A helix that mixes oily side chains with positively charged ones poses an awkward chemical problem. A binder has to cover the nonpolar patch while leaving the neighboring lysines and arginines in reach of water or an opposite charge. The site in this study was such a surface, on a helix-turn-helix transcriptional regulator from Gammaproteobacteria, and the design was an 82-residue minibinder.

Target sequence: MKRKLPPSVNLALRKVGQDIEVGRKRRRWTEDSMAERIGVTRKTYAKIEKGDPTVSWGAVAMALFALQMTDRLRGLADSQADEVGLFAEVEQLPKRVRLPMSKGGKEGGKKGDAQ

Starting binder sequence: SEAERLLRAVDRLEREFREAWEAGGMDNDLARDEALDGFETLRETIRRGEVDEAFHADMRAFFALVREDIREARAAARRRAQ

Predicted complex (target, then binder):
């Protein structure tokens, strides 16, 4: 399964699973308790924490819900933060009015694109 | 060639990753194995000559995530030394 996905997607899923595990441990919940809370088997929950791409979208969403992170789930594809889509939309304007729509410059983004 | 330059970049980052892990900031074998598998997947793609825009985007994203892991591992190692 994971060999069919781009490495960056696999690694991103791995990090999400790790962060779910951290959130569970900070609340002192066991894996069994978390699986019960979100309505999955312990086996399925273990896959969530590993970032396994075969788990259902809904199961991952329920894990985030249990951690009180539905606002983050809602923001995953936030159209107001979509620089590529906003750039494409701006390209449809006349050339003399070509400006980014919502680039505020308040990025907490990473540097380190050097090789 | 481009393939040779890309393979050297992959090798350099993997070496840096292994060094950070050996310094004791990363002790999860599954996390290590996932990253190492990613390095091999990138090499396989480069060797097949499938280096297009999608590959470059994926490689950049993968490198960024690995560099983040390296930084976290180094920070964790420093905290344990204190």
């Amino acid at each position: 399964m994971k060999r069919k996905l781009p490495p960056s997607v696999n690694l991103a899923l791995r990090k999400v699973g790790q962060d779910i595990e951290v959130g569970r441990k900070r609340r002192r919940w066991t894996e069994d308790s978390m699986a019960e809370r979100i309505g999955v088997t312990r086996k399925t929950y273990a896959k969530i924490e590993k970032g396994d791409p075969t788990v259902s979208w809904g199961a991952v969403a329920m894990a985030l819900f249990a951690l009180q992170m539905t606002d983050r789930l809602r923001g995953l594809a936030d159209s107001q933060a979509d620089e590529v889509g906003l750039f494409a939309e701006v390209e449809q304007l006349p050339k003399r009015v070509r400006l980014p729509m919502s680039k505020g410059g308040k990025e907490g983004g990473k540097k380190g694109d050097a090789q | 060639s481009e393939a040779e330059r890309l393979l050297r970049a992959v090798d350099r980052l993997e070496r840096e990753f292994r060094e950070a892990w050996e310094a004791g900031g990363m002790d999860n074998d599954l996390a290590r194995d996932e990253a190492l598998d990613g390095f091999e997947t990138l090499r396989e793609t480069i060797r097949r000559g499938e280096v297009d825009e999608a590959f470059h985007a994926d490689m950049r994203a993968f490198f960024a995530l690995v560099r983040e892991d390296i930084r976290e591992a180094r920070a964790a190692a420093r905290r344990r030394a204190q």

Every structure here, like every gain, loss or tie, was computed rather than measured.

The starting binder faced the target with its second and third helices. Its T41, L42, F62 and L65 together covered the target's P7, S8, L11 and A12, while its D58 hydrogen-bonded to target S8. Around the edge, binder L30 lay against target K50, binder E34 formed a salt bridge with target K2, and binder D69 and E72 paired with target K15. Each round edited the best design so far, called the reference, and was judged against it.

Given E34F/D58N/A61V in round 1, the model expected weaker binding. On helix 2, phenylalanine removed the charge that had paired with target K2. On helix 3, asparagine neutralized the aspartate bonded to target S8, and valine added bulk beside that same serine. The variant could not be placed reliably on the target, and any of these edits may have been responsible.

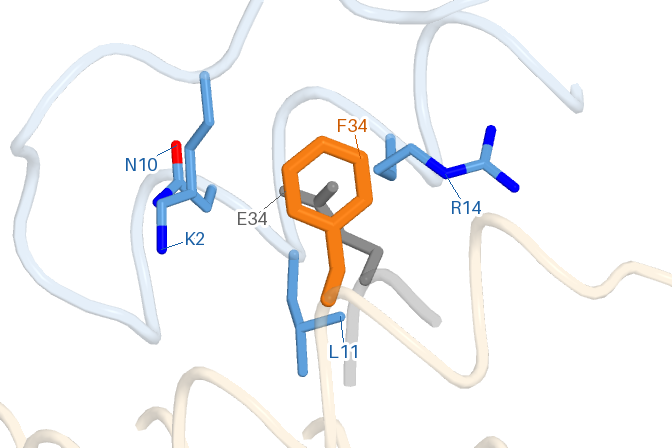
E34F near target K2, N10, L11 and R14, with the old side chain in gray, the new one in orange and target residues in blue. Each close-up shows one of several predicted models, with close polar atoms joined by dashes; the text counts only contacts that most of the models share.

In round 2, the binder carrying E68R was predicted to underperform the reference. Its E68, on helix 3, had only grazed target K15, yet the arginine version had no dependable binding position. A plausible reading is that a positive charge is unwelcome so near a lysine, even where there is little direct contact.

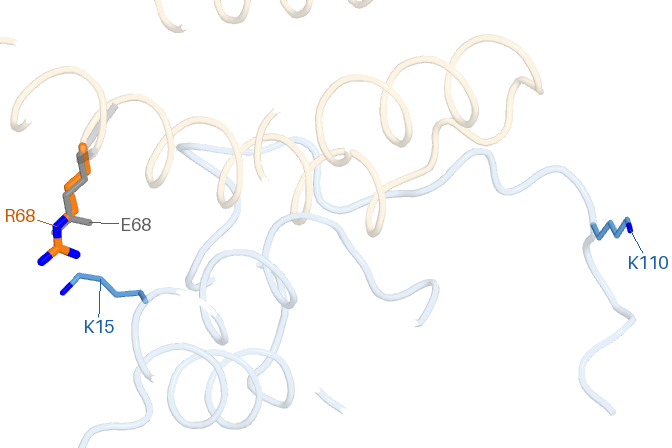
E68R with target K15 and K110.

Round 3's D37F/G38L/V66I was expected to lower affinity. Binder D37 had made no lasting contact, while G38 sat at the fringe of target P7 and V66 at the fringe of target L11. Glycine lets helices approach closely, so leucine may have crowded the interface, but the modelled complex was too uncertain to confirm this or to single out an edit.

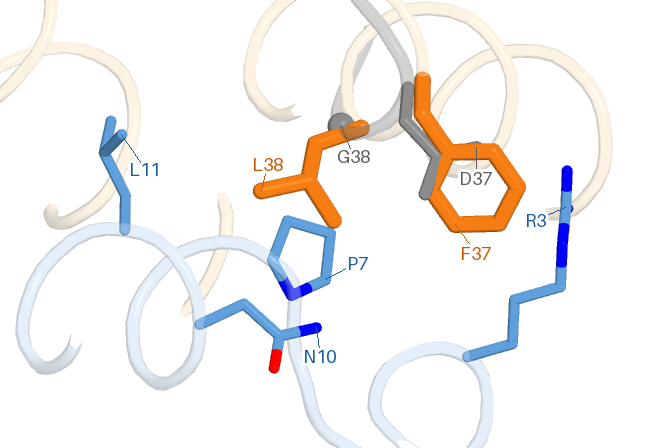
G38L and D37F overlaid on the reference pose, near target R3, P7, N10 and L11.

With F62W in round 4, predicted affinity fell. Binder F62 had reached from helix 3 to the target's P7, S8 and L11, in the middle of the nonpolar patch. Tryptophan is also aromatic, but it gave no convincing complex, suggesting that its larger ring system was a poor fit for the space.

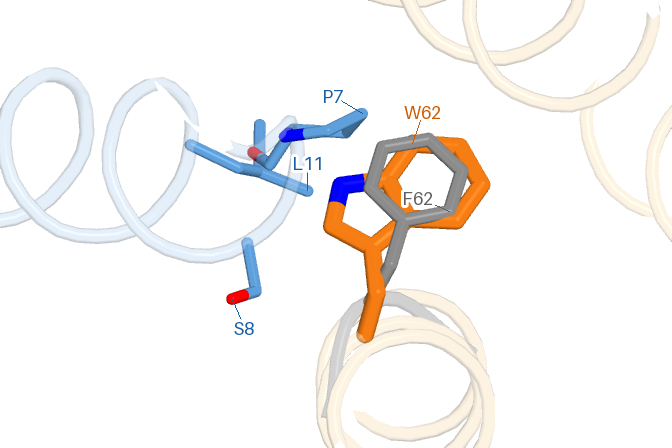
F62W overlaid on the reference pose, beside target P7, S8 and L11.

The model's verdict on F62E/L65F/D69N in round 5 was impaired binding. These helix 3 edits put a charge where phenylalanine had met the nonpolar patch, enlarged the side chain against target S8, L11 and A12, and removed an acid paired with target K15. Burying a carboxylate is generally costly, though with no trustworthy structure the effects could not be separated.

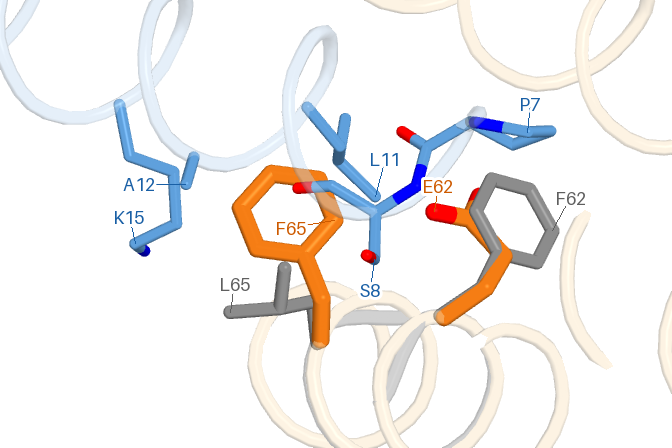
L65F and F62E overlaid on the reference pose, with target P7, S8, L11, A12 and K15.

Given N28S/R67K/E68D in round 6, the model expected essentially unaltered binding. In the binder's loop, S28 brushed target Q18, which N28 had not steadily reached. Position 67 stayed out of contact, and the shorter D68 lost a faint touch on target K15 but kept its negative charge. Binder E34 also settled against target L11. These modest shifts brought no clear benefit, so the starting design remained the reference.

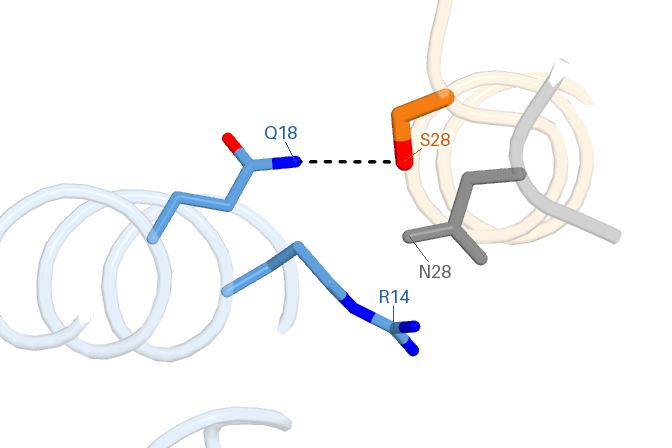
N28S near target R14 and Q18.

Round 7's binder, carrying A31E/L65Y/E68Y, fell short of the reference in predicted binding. Its A31 and E68 had been only just within reach of target R14 and K15, respectively, whereas L65 had rested against target S8, L11 and A12. No reliable arrangement emerged. Tyrosine may have been too bulky at 65, like phenylalanine before it, but neither was tested alone.

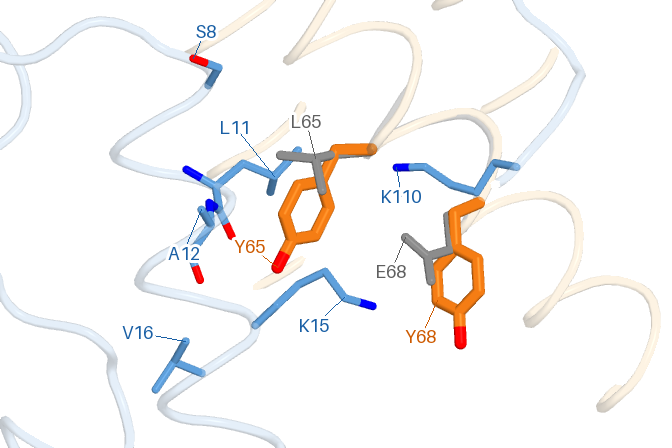
L65Y and E68Y overlaid on the reference pose, with target S8, L11, A12, K15, V16 and K110.

In round 8, A31L was expected to raise affinity by a large margin. Where alanine on helix 2 had scarcely reached target R14, leucine lay against both R14 and K15. Arginine and lysine carry their charges at the ends of hydrocarbon stems, and leucine probably covered those stems while leaving the tips exposed. Its neighbors engaged as well: binder N28 hydrogen-bonded to target Q18, binder L30 met target R14, and binder E34 met target L11. This variant became the reference.

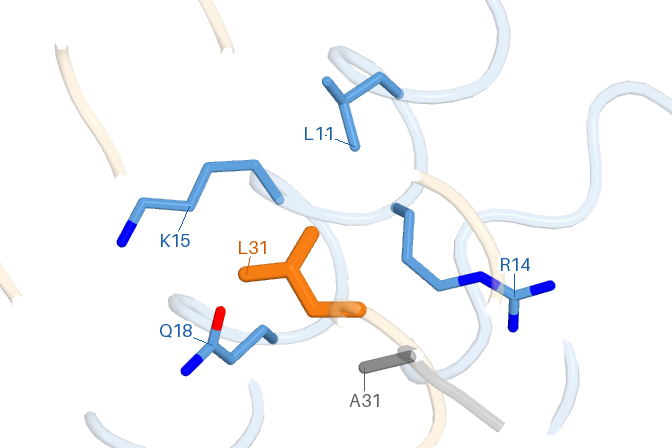
A31L among target L11, R14, K15 and Q18.

With D27T/T45K/D69L added in round 9, predicted affinity rose. Binder positions 27, in the loop, and 45, on helix 2, had no stable contact before or after. Binder D69, salt-bridged in the starting design, only skimmed target L11 and K15 in the A31L reference, and leucine there nestled against both. That makes D69L the likeliest contributor, although it was not isolated.

Elsewhere, binder A35 gained contact with target L11, while the binder lost N28's hydrogen bond to target Q18, L30's contact with target R14 and L65's with target S8. All three edits joined A31L in the new reference.

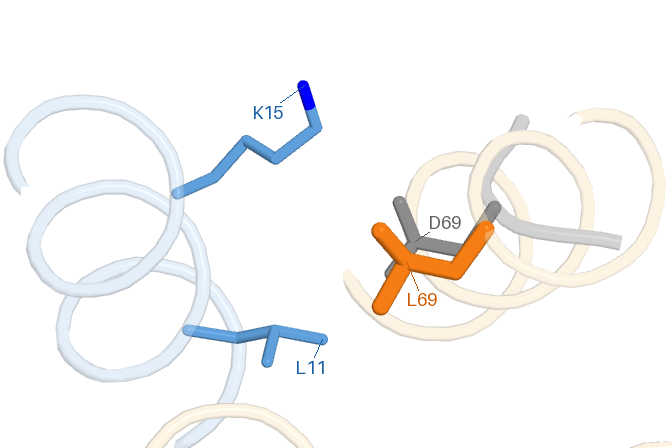
D69L beside target L11 and K15.

For T27D/T41E/E44R in round 10, the model returned about the same binding. On helix 2, glutamate leaned on target P7 as threonine had, and binder positions 27 and 44 remained clear of the target. Binder N28 recovered its hydrogen bond to target Q18 with no evident payoff. The tie hinted that threonine at 27 was dispensable, and the reference stood.

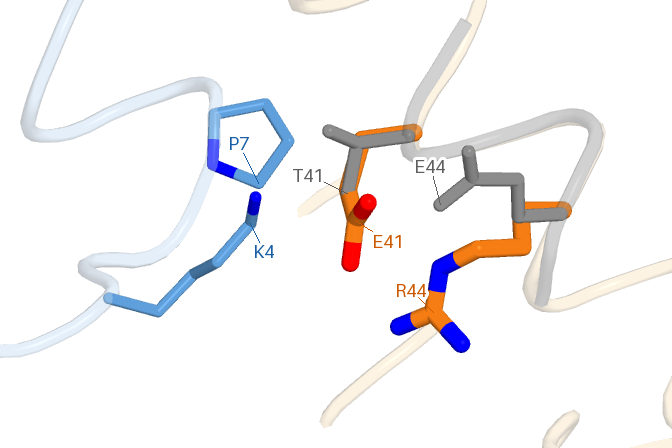
T41E and E44R with target K4 and P7.

Given E34Y/E68D/L69I in round 11, the model expected diminished binding. By now binder E34 lay along target N10, L11 and R14 and formed a salt bridge with that arginine. Tyrosine still touched N10 and R14 but gave up the bridge and L11. Meanwhile binder I69 held only target L11, and neither it nor D68 reached target K15. New hydrogen bonds from binder N28 to target R14 and Q18, and contact between binder L30 and target R14, apparently failed to compensate.

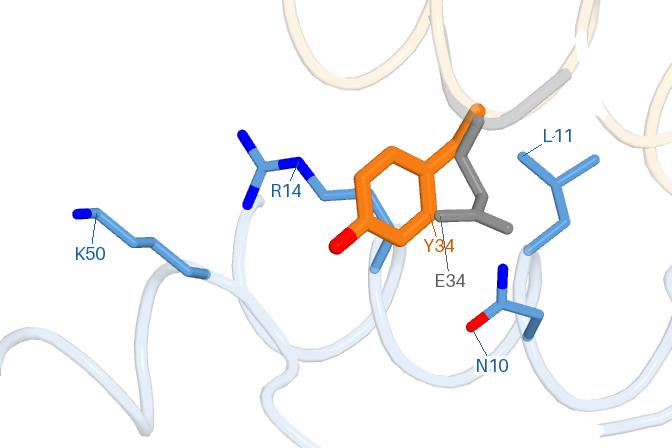
E34Y with target N10, L11, R14 and K50.

Carrying N28L/E34W/F62M, the binder of round 12 trailed far behind the reference in predicted binding. The edits removed a polar neighbor of target Q18, the acid paired with target R14, and the flat ring against target P7, S8 and L11. The model found no credible way to seat this variant, perhaps because the center and rim of the interface were disturbed together.

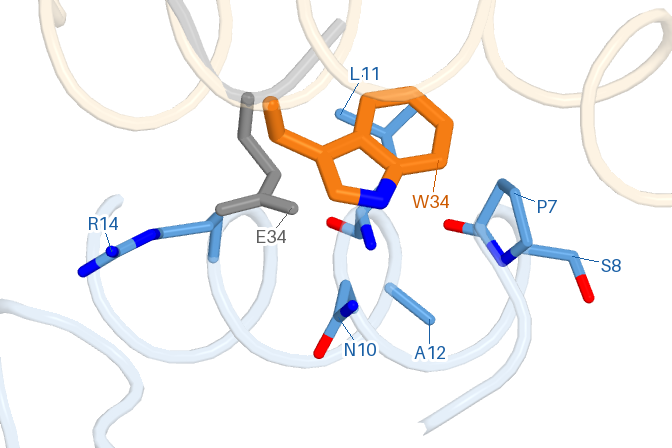
E34W overlaid on the reference pose, near target P7, S8, N10, L11, A12 and R14.

L65R, in round 13, was expected to lower affinity sharply. Leucine had covered target L11 and A12, while arginine retained only L11. The likely cost was bringing a long, charged side chain into a nonpolar part of the interface, where it would shed water on approaching an already positive target helix.

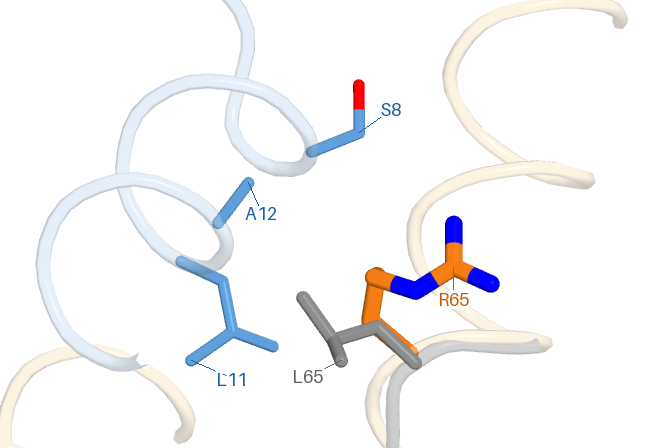
L65R beside target S8, L11 and A12.

With L30Q/E34Q/A35I in round 14, predicted affinity fell steeply. On helix 2, L30 had rested on target K50, E34 had paired with target R14, and the small A35 had fitted against target L11. The new contacts could not be determined with confidence. Lost nonpolar surface, lost charge and crowding by isoleucine were all possible causes.

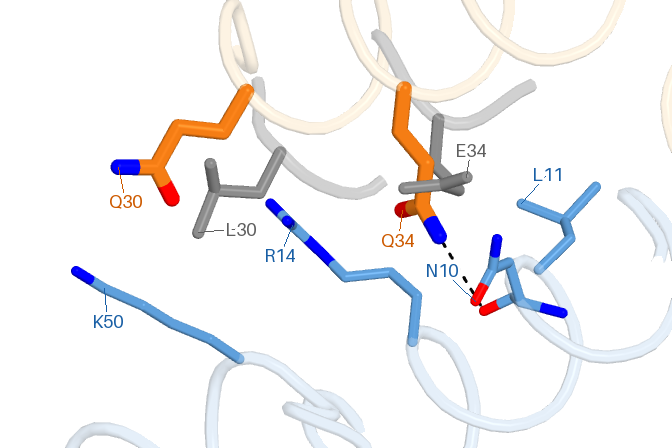
E34Q and L30Q with target N10, L11, R14 and K50.

The model's answer for L65V in round 15 was roughly unchanged binding. Valine kept target L11 and lost A12, just as arginine had, which suggests that arginine's penalty came from its charge or length more than from the missing contact. Other shifts may have cushioned the change: binder N28 hydrogen-bonded to target Q18, binder L31 also reached Q18, and binder E68 formed a salt bridge with target K15. The reference kept its leucine.

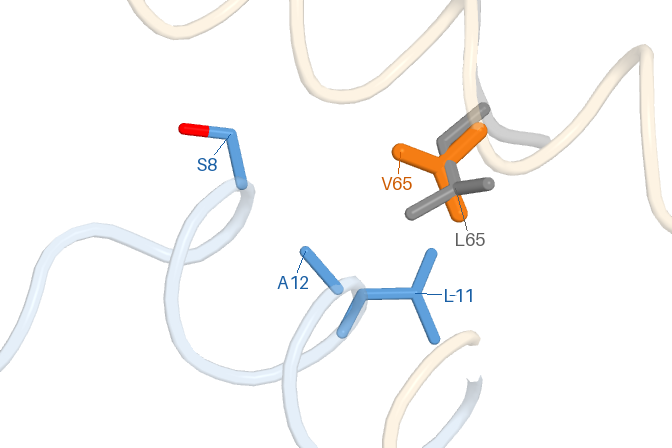
L65V beside target S8, L11 and A12.

Given L69V in round 16, the model expected binding to stay about level. The shorter side chain held on to target K15 but let go of target L11, which binder L31 now touched, and binder N28 hydrogen-bonded to target Q18. A smaller nonpolar residue seemed sufficient here, possibly because its neighbors took up the slack. The edit was not carried forward.

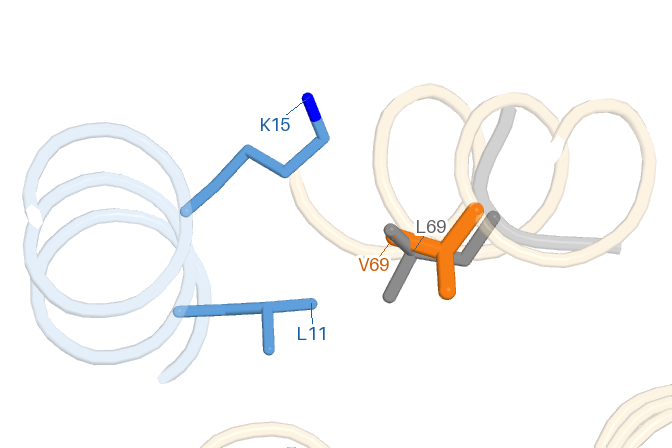
L69V beside target L11 and K15.

The best design overall was therefore the one from round 9, carrying D27T/A31L/T45K/D69L. It had a confidently modelled interface and was predicted to bind far better than the start.

Final binder sequence: SEAERLLRAVDRLEREFREAWEAGGMTNDLLRDEALDGFETLREKIRRGEVDEAFHADMRAFFALVRELIREARAAARRRAQ

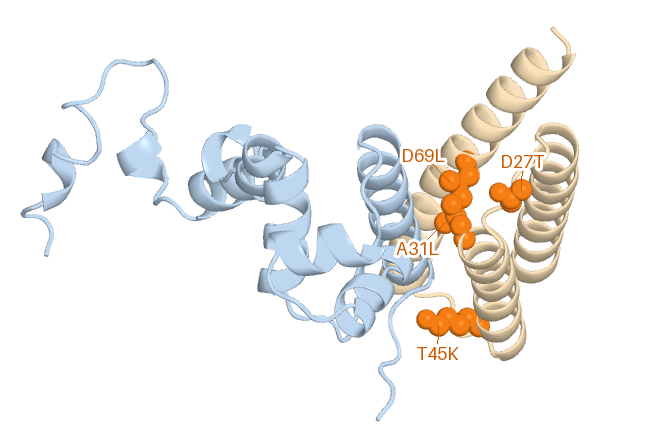
The whole final complex, with the target in pale blue, the binder in pale orange and the side chains of D27T/A31L/T45K/D69L as orange spheres.

Against this target, the predictions favor a binder that covers the target's P7 and L11 and extends that nonpolar cover onto the stems of its R14 and K15. Leucine at binder position 31 has the clearest support. The rest of the binder's core is phenylalanine at 62 and medium-sized aliphatic residues at 65 and 69, where leucine or a single swap to valine fared about equally. Around it, the best model kept binder L30 on target K50, a small A35 on target L11 and T41 on target P7, along with well-placed acids: binder E34 for target R14, D58 for target S8 and E72 for target K15. Those assignments rest on modelled contacts and combined edits, so they are less certain.

The predictions argue against tryptophan at binder position 62 and arginine at 65 or 68. More tentatively, they disfavor aromatics at 65, extra bulk at 35 or 38, and giving up the acid at 34. Overall, they favor snug aliphatic side chains along the stems of the target's basic residues, with negative charges near the tips.